Fitting a nanobody to a DUF1572 domain-containing protein

This site on a DUF1572 domain-containing protein posed a problem of mixed chemistry. Its helices, strands and loops set aromatic and aliphatic side chains among charged and polar ones, so a binder had to cover greasy surface without stranding polar groups away from water.

Target sequence: MSNSTNFHADFIRNIRSKLEELKSDTKKAIMQMEEESICWSPNEQSNSVDVLVKHMSGNLISRWTDFLTTDGEKKDRDRDSEFESTIESREELLKVWENGCDAFFKAIDSIEEKHLLQTIYIRNKPHTVLEAIIRSITHISIHVGQVIYIAKQVTPEDKWTTLSIPKRKDKK

Starting nanobody: EVQLVESGGGLVQPGRSLTLSCAASGFTVSSYIMGWYRQAPGKQRELVAAIYGEYTLYADSVKGRFTISRDNAKNSIYLQMNSLRPEDTALYYCAAIDMDTGETYWGQGTQVTVSS

Co-folded model of the target and the binder:
């Protein structure tokens, strides 16, 4: 048994690995930005990095706290406040990000095989735990992409360290 | 364009067997979490079997009776349903979950009716 792999073990391992990458890439992007740029947005219709991080964290905490016994949209979640730019401190923003990720990691680490097919509810709509995990990781992936894009845009080219494989044609 | 086409449903007597097929196009089944869901009248849709990589997962209600399989050459998945019971009566859906986008694609469903 300890040497066996099954659907649950393989799925959770892959999700955990993906979340670790997303957590790390977001942190690295925030660390490379000037602190003054954390609240910057490209226009009024676009979210700043601090807004994106607040939204991701609020979403994760709401979805994954007591997730087997309560709705994934908690009544005490102030979702509207997530979309107000309010965090100017890198340190505070990273703590917000850590708290959101910790909620998801704690839930993932508690999930047993029997839980994957269990029905849970988000805004009174049914989902299996399996489906909810995938929805959360993909929601996070989209917003992490937005964070990285903004961070690259506001960071001078000579100060940016790529988070992916460098371009082979570093000449044209 | 992603498409899933189920077939193989029908009316069968309790204790008999049936094989469902799902032909996929617009994506490669080996790259997705593939599953069979079912929905009985008045009930919530439930996942009964899934396949991801080399591994399978089954709902307790079908373990030992149902087998999901994948044929990469035909870009298809199957559900072998043995020892069918009246409570297995439902509309069965093939589904594909895209790990990169979180989107779930659904077929139109195939009806399985188990009645004596």
């Amino acid at each position: 048994m300890s040497n066996s792999t099954n659907f649950h073990a393989d799925f959770i391992r892959n999700i955990r690995s993906k979340l670790e990458e997303l957590k790390s890439d977001t942190k690295k992007a925030i660390m490379q930005m000037e602190e003054e740029s954390i609240c910057w947005s490209p226009n009024e219709q676009s979210n700043s990095v601090d807004v994106l991080v607040k939204h991701m964290s609020g979403n994760l905490i709401s979805r994954w706290t007591d997730f087997l016994t309560t709705d994934g949209e908690k009544k005490d979640r102030d979702r509207d406040s997530e979309f107000e730019s309010t965090i100017e401190s890198r340190e505070e923003l990273l703590k917000v990000w850590e708290n959101g990720c910790d909620a998801f990691f704690k839930a993932i680490d508690s999930i047993e095989e029997k839980h994957l097919l269990q029905t849970i509810y988000i805004r009174n709509k049914p989902h299996t735990v399996l489906e909810a995990i995938i929805r959360s990781i993909t929601h996070i992936s989209i917003h992490v992409g937005q964070v990285i894009y903004i961070a690259k845009q506001v960071t001078p080219e000579d100060k940016w360290t790529t988070l992916s494989i460098p371009k082979r044609k570093d000449k044209k | 364009e992603v498409q899933l086409v189920e077939s193989g449903g029908g009316l069968v007597q309790p204790g008999r067997s049936l094989t469902l097929s799902c032909a996929a196009s617009g994506f490669t089944v080996s790259s997705y979490i593939m599953g069979w869901y079912r929905q009985a009248p008045g009930k919530q849709r439930e996942l009964v079997a899934a396949i991801y990589g080399e591994y399978t997962l089954y709902a307790d209600s079908v373990k030992g009776r149902f087998t999901i399989s994948r044929d990469n050459a035909k870009n298809s998945i199957y559900l072998q349903m043995n020892s069918l019971r009246p409570e297995d009566t439902a509309l069965y859906y093939c589904a594909a979950i895209d790990m990169d986008t979180g989107e779930t694609y659904w077929g139109q469903g195939t009806q399985v009716t188990v009645s004596s």

Everything said here about binding rests on predicted interfaces, with structures and outcomes alike computed rather than measured. Numbering runs sequentially along each chain and follows no antibody scheme.

In the starting model, the binder's CDR2 gathered around target F7, while I33 in CDR1 and M99 in CDR3 lay against target F11. From the framework, Y37 and Q44 made hydrogen bonds to target E131 and Y121, respectively. Every change was made in the binder, and each trial was compared with the baseline, the best design up to that point.

The first trial was Y58W in CDR2, where the tyrosine only grazed target L117. The modelled interface was rated about the same, and the change was not kept. The nanobody adopted a different pose, in which the tryptophan found no lasting contact.

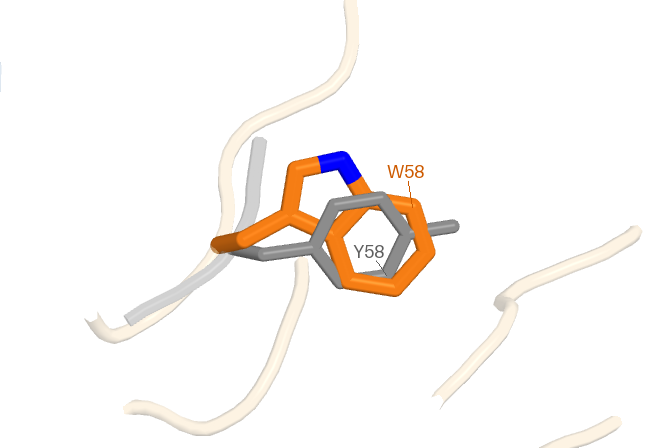
Y58W, with no target residue near enough to draw; close-ups show the old side chain in gray, the new in orange and target residues in blue. Here and below, any dashes link polar atoms that lie close in one sampled model; a bond that most other predictions lack is treated as absent in the text.

Y52W enlarged a CDR2 aromatic that rested on target F7. The modelled interface improved, and this became the baseline. The tryptophan kept F7 and also reached target D10, F11 and N14, so its broader ring probably covered more of the helix face.

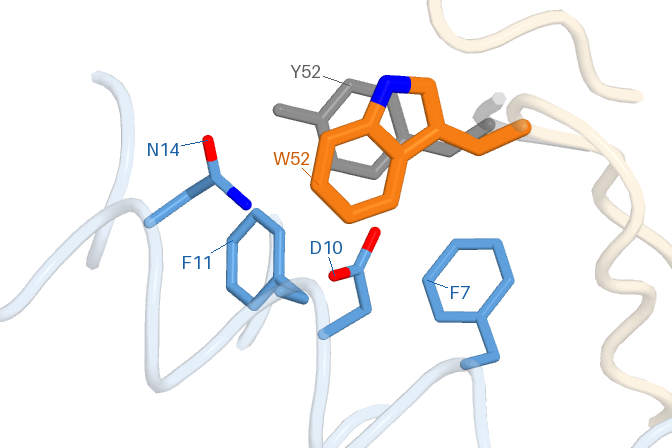
Y52W beside target F7, D10, F11 and N14.

W52L exchanged that indole, lying along the target helix from F7 to N14, for a branched aliphatic group. The predicted loss was large. No reliable pose emerged, which suggests that hydrophobic character alone was insufficient here.

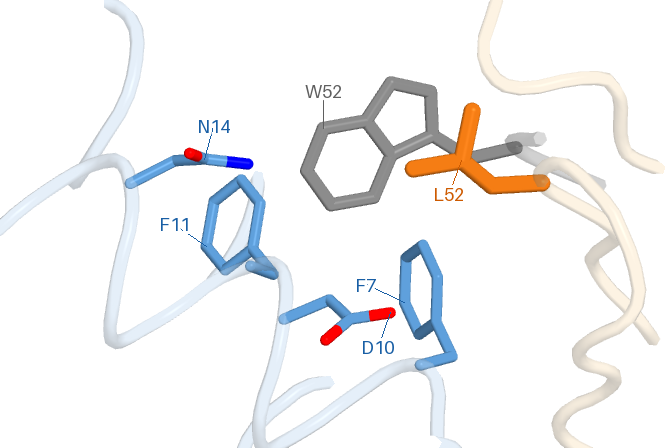
W52L with target F7, D10, F11 and N14.

W52F offered the same stretch of helix a phenyl ring in place of the indole. This variant was expected to be a far weaker binder, and W52 stayed. The complex could not be placed with confidence. Phenylalanine and leucine both lack the reach and the polar group of tryptophan or tyrosine, and either feature may have mattered.

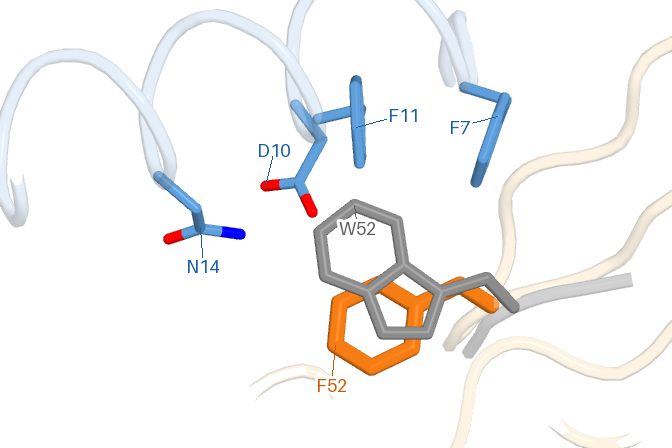
W52F with target F7, D10, F11 and N14.

The next trial paired G53N in CDR2 with G102A in CDR3. G53 had no consistent partner, and G102 only brushed target I134 and T138. The result was a predicted gain, and both changes were carried forward. N53 made a hydrogen bond to target D10, while the new methyl group settled against I134 and T138. Either contact could have helped, and the trial did not separate them.

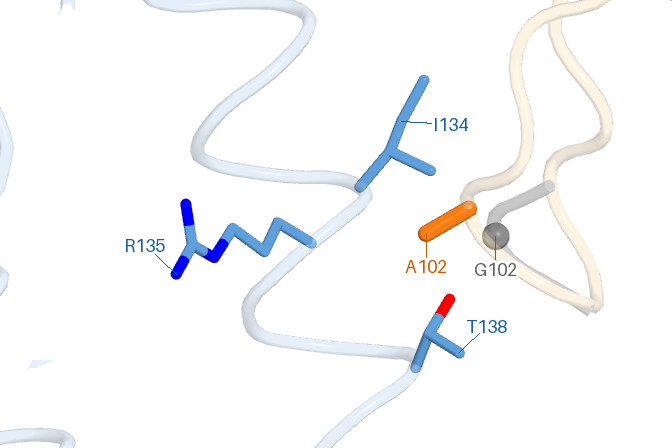
G102A near target I134, R135 and T138.

A50Y put a large ring where a CDR2 alanine touched target F7. It was computed to be roughly neutral, so alanine remained. The tyrosine met target F7, L117 and L130 and formed a hydrogen bond with T128. There was evidently room for it, but the contacts do not explain why it brought no benefit.

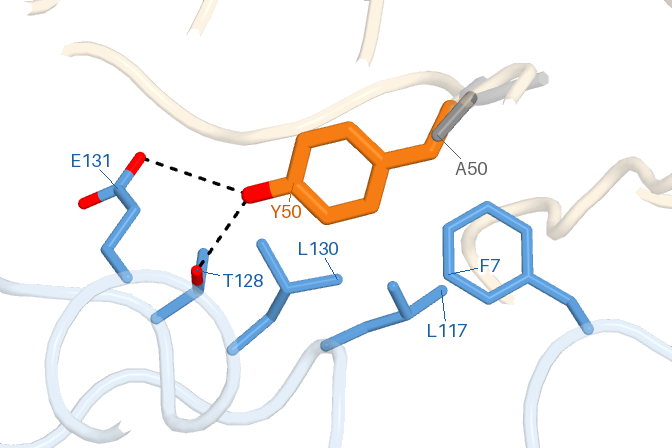
A50Y among target F7, L117, T128, L130 and E131.

L57D replaced a CDR2 leucine nestled among target F7, E113, L116 and L117. The modelled interface deteriorated sharply. The binder took up another pose, leaving the aspartate without a steady partner. A carboxylate would probably be costly to bury in this largely nonpolar patch, especially beside the acidic E113.

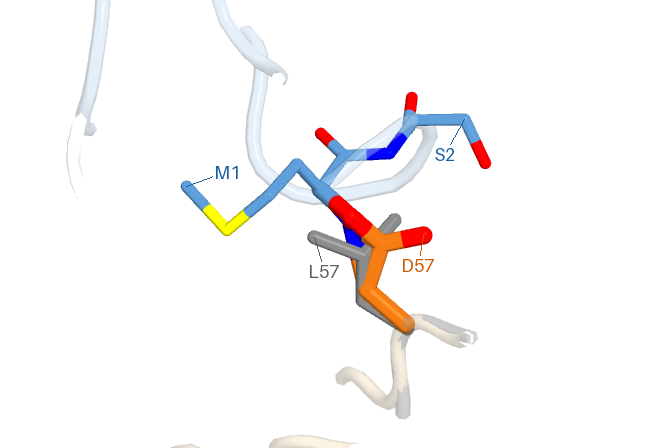
L57D, with the two binders superposed and target M1 and S2 drawn.

A50D introduced an acid at the alanine next to target F7. This was computed to be highly unfavorable, and no dependable pose was found. Since the much larger tyrosine had been tolerated, buried charge was a likelier cause than crowding.

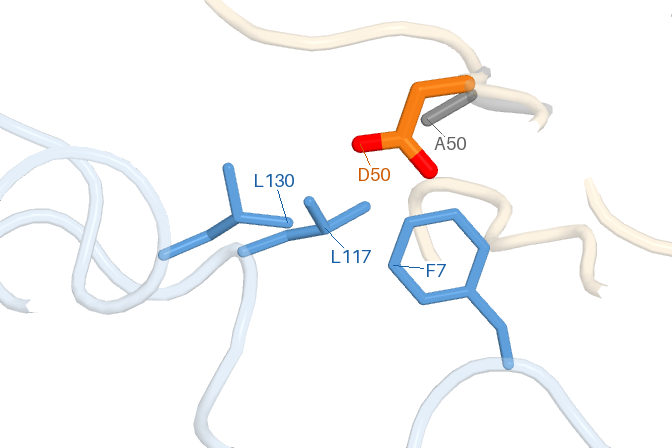
A50D in an overlay with target F7, L117 and L130.

T56L and M99S were tried together. T56 in CDR2 skimmed target F7, while M99 lay on target F11 and made a backbone hydrogen bond to target T138. By the model, the variant was much less likely to bind. The pose shifted, neither new residue held a contact, and binder I33, A50 and N53 lost their respective contacts with target F11, F7 and D10. Removing the methionine's long nonpolar chain is a plausible cause, although T56L may have contributed.

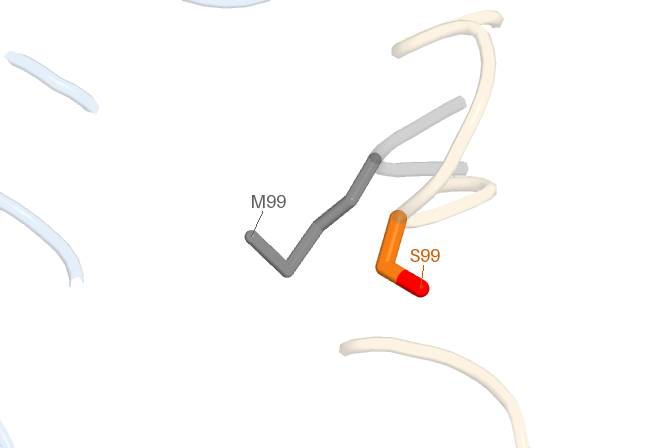
M99S, with the two binders superposed and no target residue close enough to draw.

N53Q with A102G altered both the asparagine bonded to target D10 and the alanine against target I134 and T138. Predicted binding was about level, and the baseline kept N53 and A102. The glutamine and glycine made only glancing contact with those same partners. That loosening does not account for the even result, and it cautions against calling either contact essential.

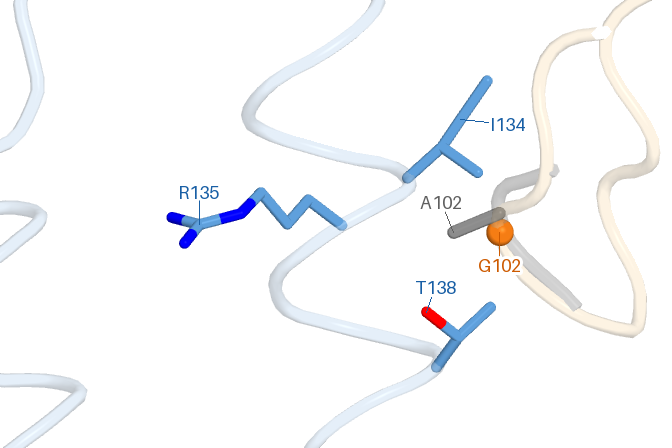
A102G near target I134, R135 and T138.

Another trial combined Y55F with I97E. Y55 in CDR2 lay across target T5, N6, F7 and D10, and I97 in CDR3 lightly touched target L130 and I134. A large predicted loss followed, with no well-defined arrangement of the complex. Placing a charge beside aliphatic target residues seems the more likely culprit, but loss of the tyrosine hydroxyl was not tested alone.

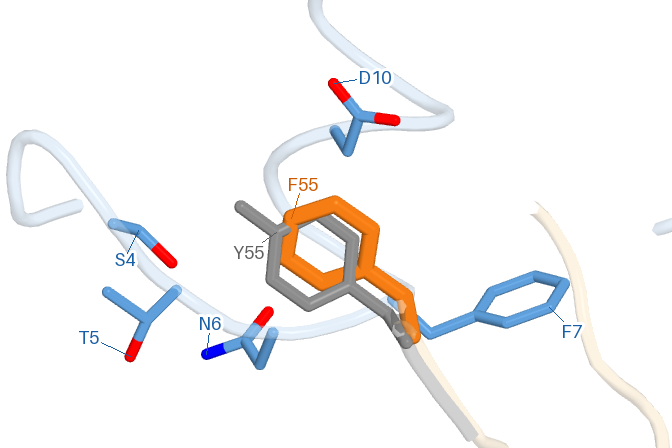
Y55F in an overlay with target S4, T5, N6, F7 and D10.

L57W and A102I added bulk at the leucine facing target F7, E113, L116 and L117 and at the alanine facing target I134 and T138. The pair was computed to be strongly unfavorable and was dropped. The model gave no trustworthy pose, and either side chain might have been too large for its space.

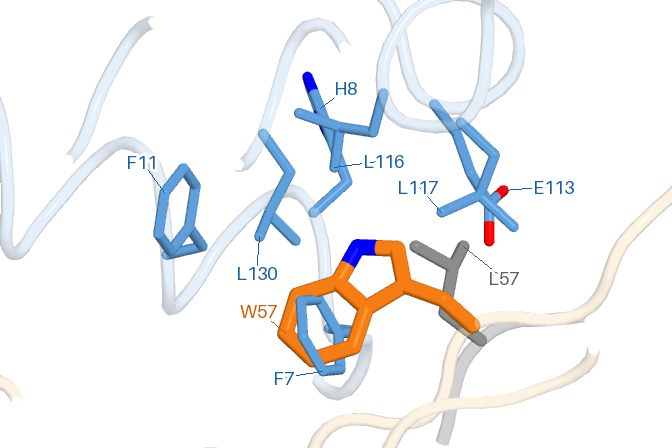
L57W in an overlay with target residues including F7, E113, L116 and L117.

Y55L removed the ring that covered target T5, N6, F7 and D10. This design was expected to be a stronger binder and became the baseline. The leucine lay against N6, F7 and D10, so an aromatic was unnecessary here. With no new partner to explain the gain, a better fit of the smaller side chain is only a possibility.

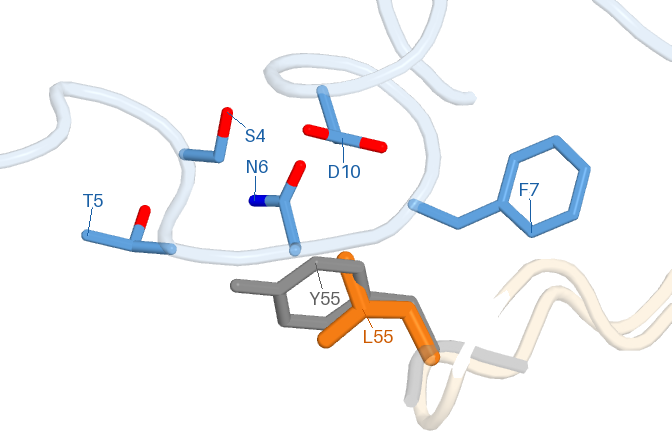
Y55L beside target S4, T5, N6, F7 and D10.

L57W was then paired with D100N. L57 still sat among target F7, E113, L116 and L117, while D100 in CDR3 made marginal contact with target K18 and T138. The modelled interface deteriorated greatly, and the pose was uncertain. Both variants carrying W57 had now fared badly, which points toward crowding there, although neither isolated that change.

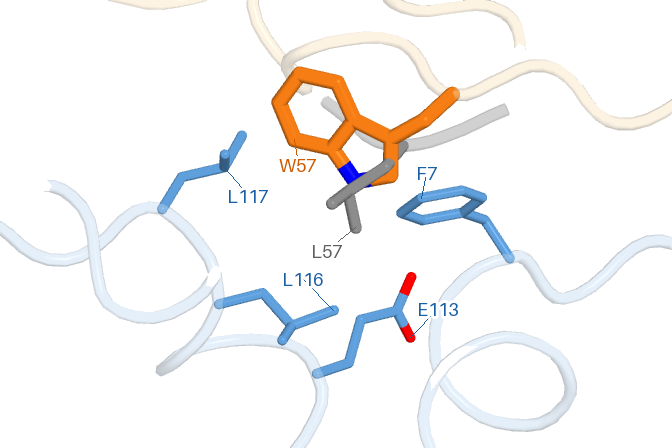
L57W with target F7, E113, L116 and L117.

T104I changed a CDR3 threonine that had no stable contact with the target. It brought a predicted gain and was kept. The isoleucine leaned on target E131, presumably against the methylene groups, which offer nonpolar surface even in a charged residue.

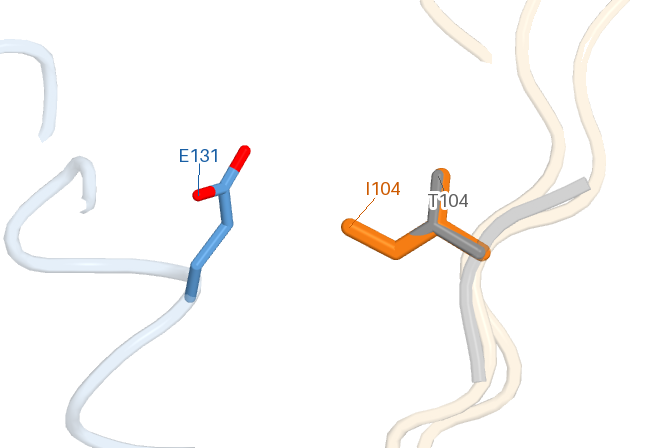
T104I beside target E131.

T101L replaced a CDR3 threonine at the fringe of target T138. The variant was expected to be a weaker binder, so threonine stayed. The leucine likewise scarcely reached T138, and binder M99 picked up a contact with target I134. These contacts leave the loss unexplained.

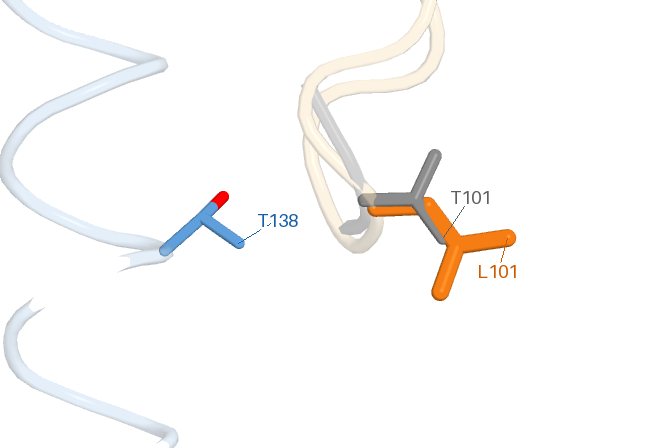
T101L beside target T138.

A59V enlarged a CDR2 alanine that just reached target L117. Predicted binding was essentially unchanged, and the baseline stood. The valine sat more fully against L117, but that extra packing apparently counted for little.

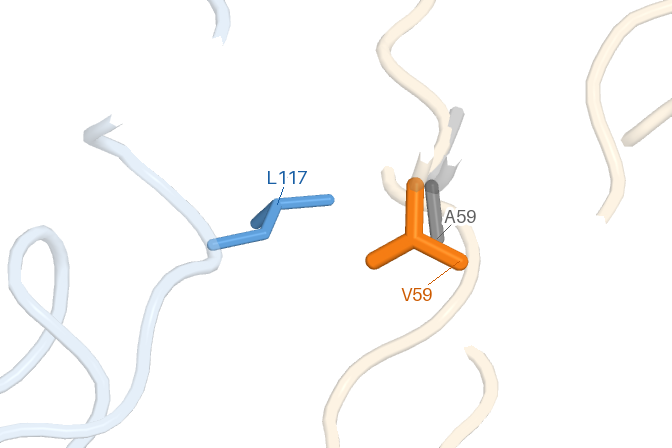
A59V beside target L117.

The best design of the series carried Y52W, G53N, Y55L, G102A and T104I. By the model it was far more likely to bind than the starting nanobody, and its interface was predicted with confidence.

Its sequence: EVQLVESGGGLVQPGRSLTLSCAASGFTVSSYIMGWYRQAPGKQRELVAAIWNELTLYADSVKGRFTISRDNAKNSIYLQMNSLRPEDTALYYCAAIDMDTAEIYWGQGTQVTVSS

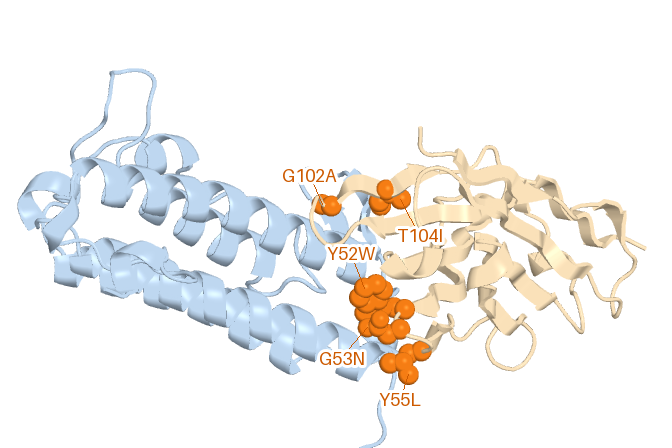
The whole final complex, with the target pale blue, the binder pale orange and side chains that differ from the start as orange spheres.

The predictions favored a nonpolar cluster around target F7, built from binder I33, A50, W52, L55 and L57. Tryptophan was the best residue tried at 52, although only its F7 contact persisted in the final model. Leucine was preferred at 55 and 57, and alanine sufficed at 50. Around this core, the favored design kept M99 on target F11 and L47 on target L117, with a small A102 against target I134 and T138 and an aliphatic I104 against target E131. Binder Y37, Q44 and N53 supplied hydrogen bonds to target E131, Y121 and D10, though the two framework residues were never varied and the N53 bond appeared dispensable.

The predictions argued most clearly against aspartate at binder 50 or 57 and leucine or phenylalanine at 52, and less strongly against leucine at 101. Extra bulk at 57 or 102, an acid at 97 and a short polar residue at 99 were also suspect, but only from paired changes. Added contact at 50 or 59 earned nothing, so the models favored nonpolar side chains sized to each position, with the binder's acidic groups kept out of the patch around target F7 and L117.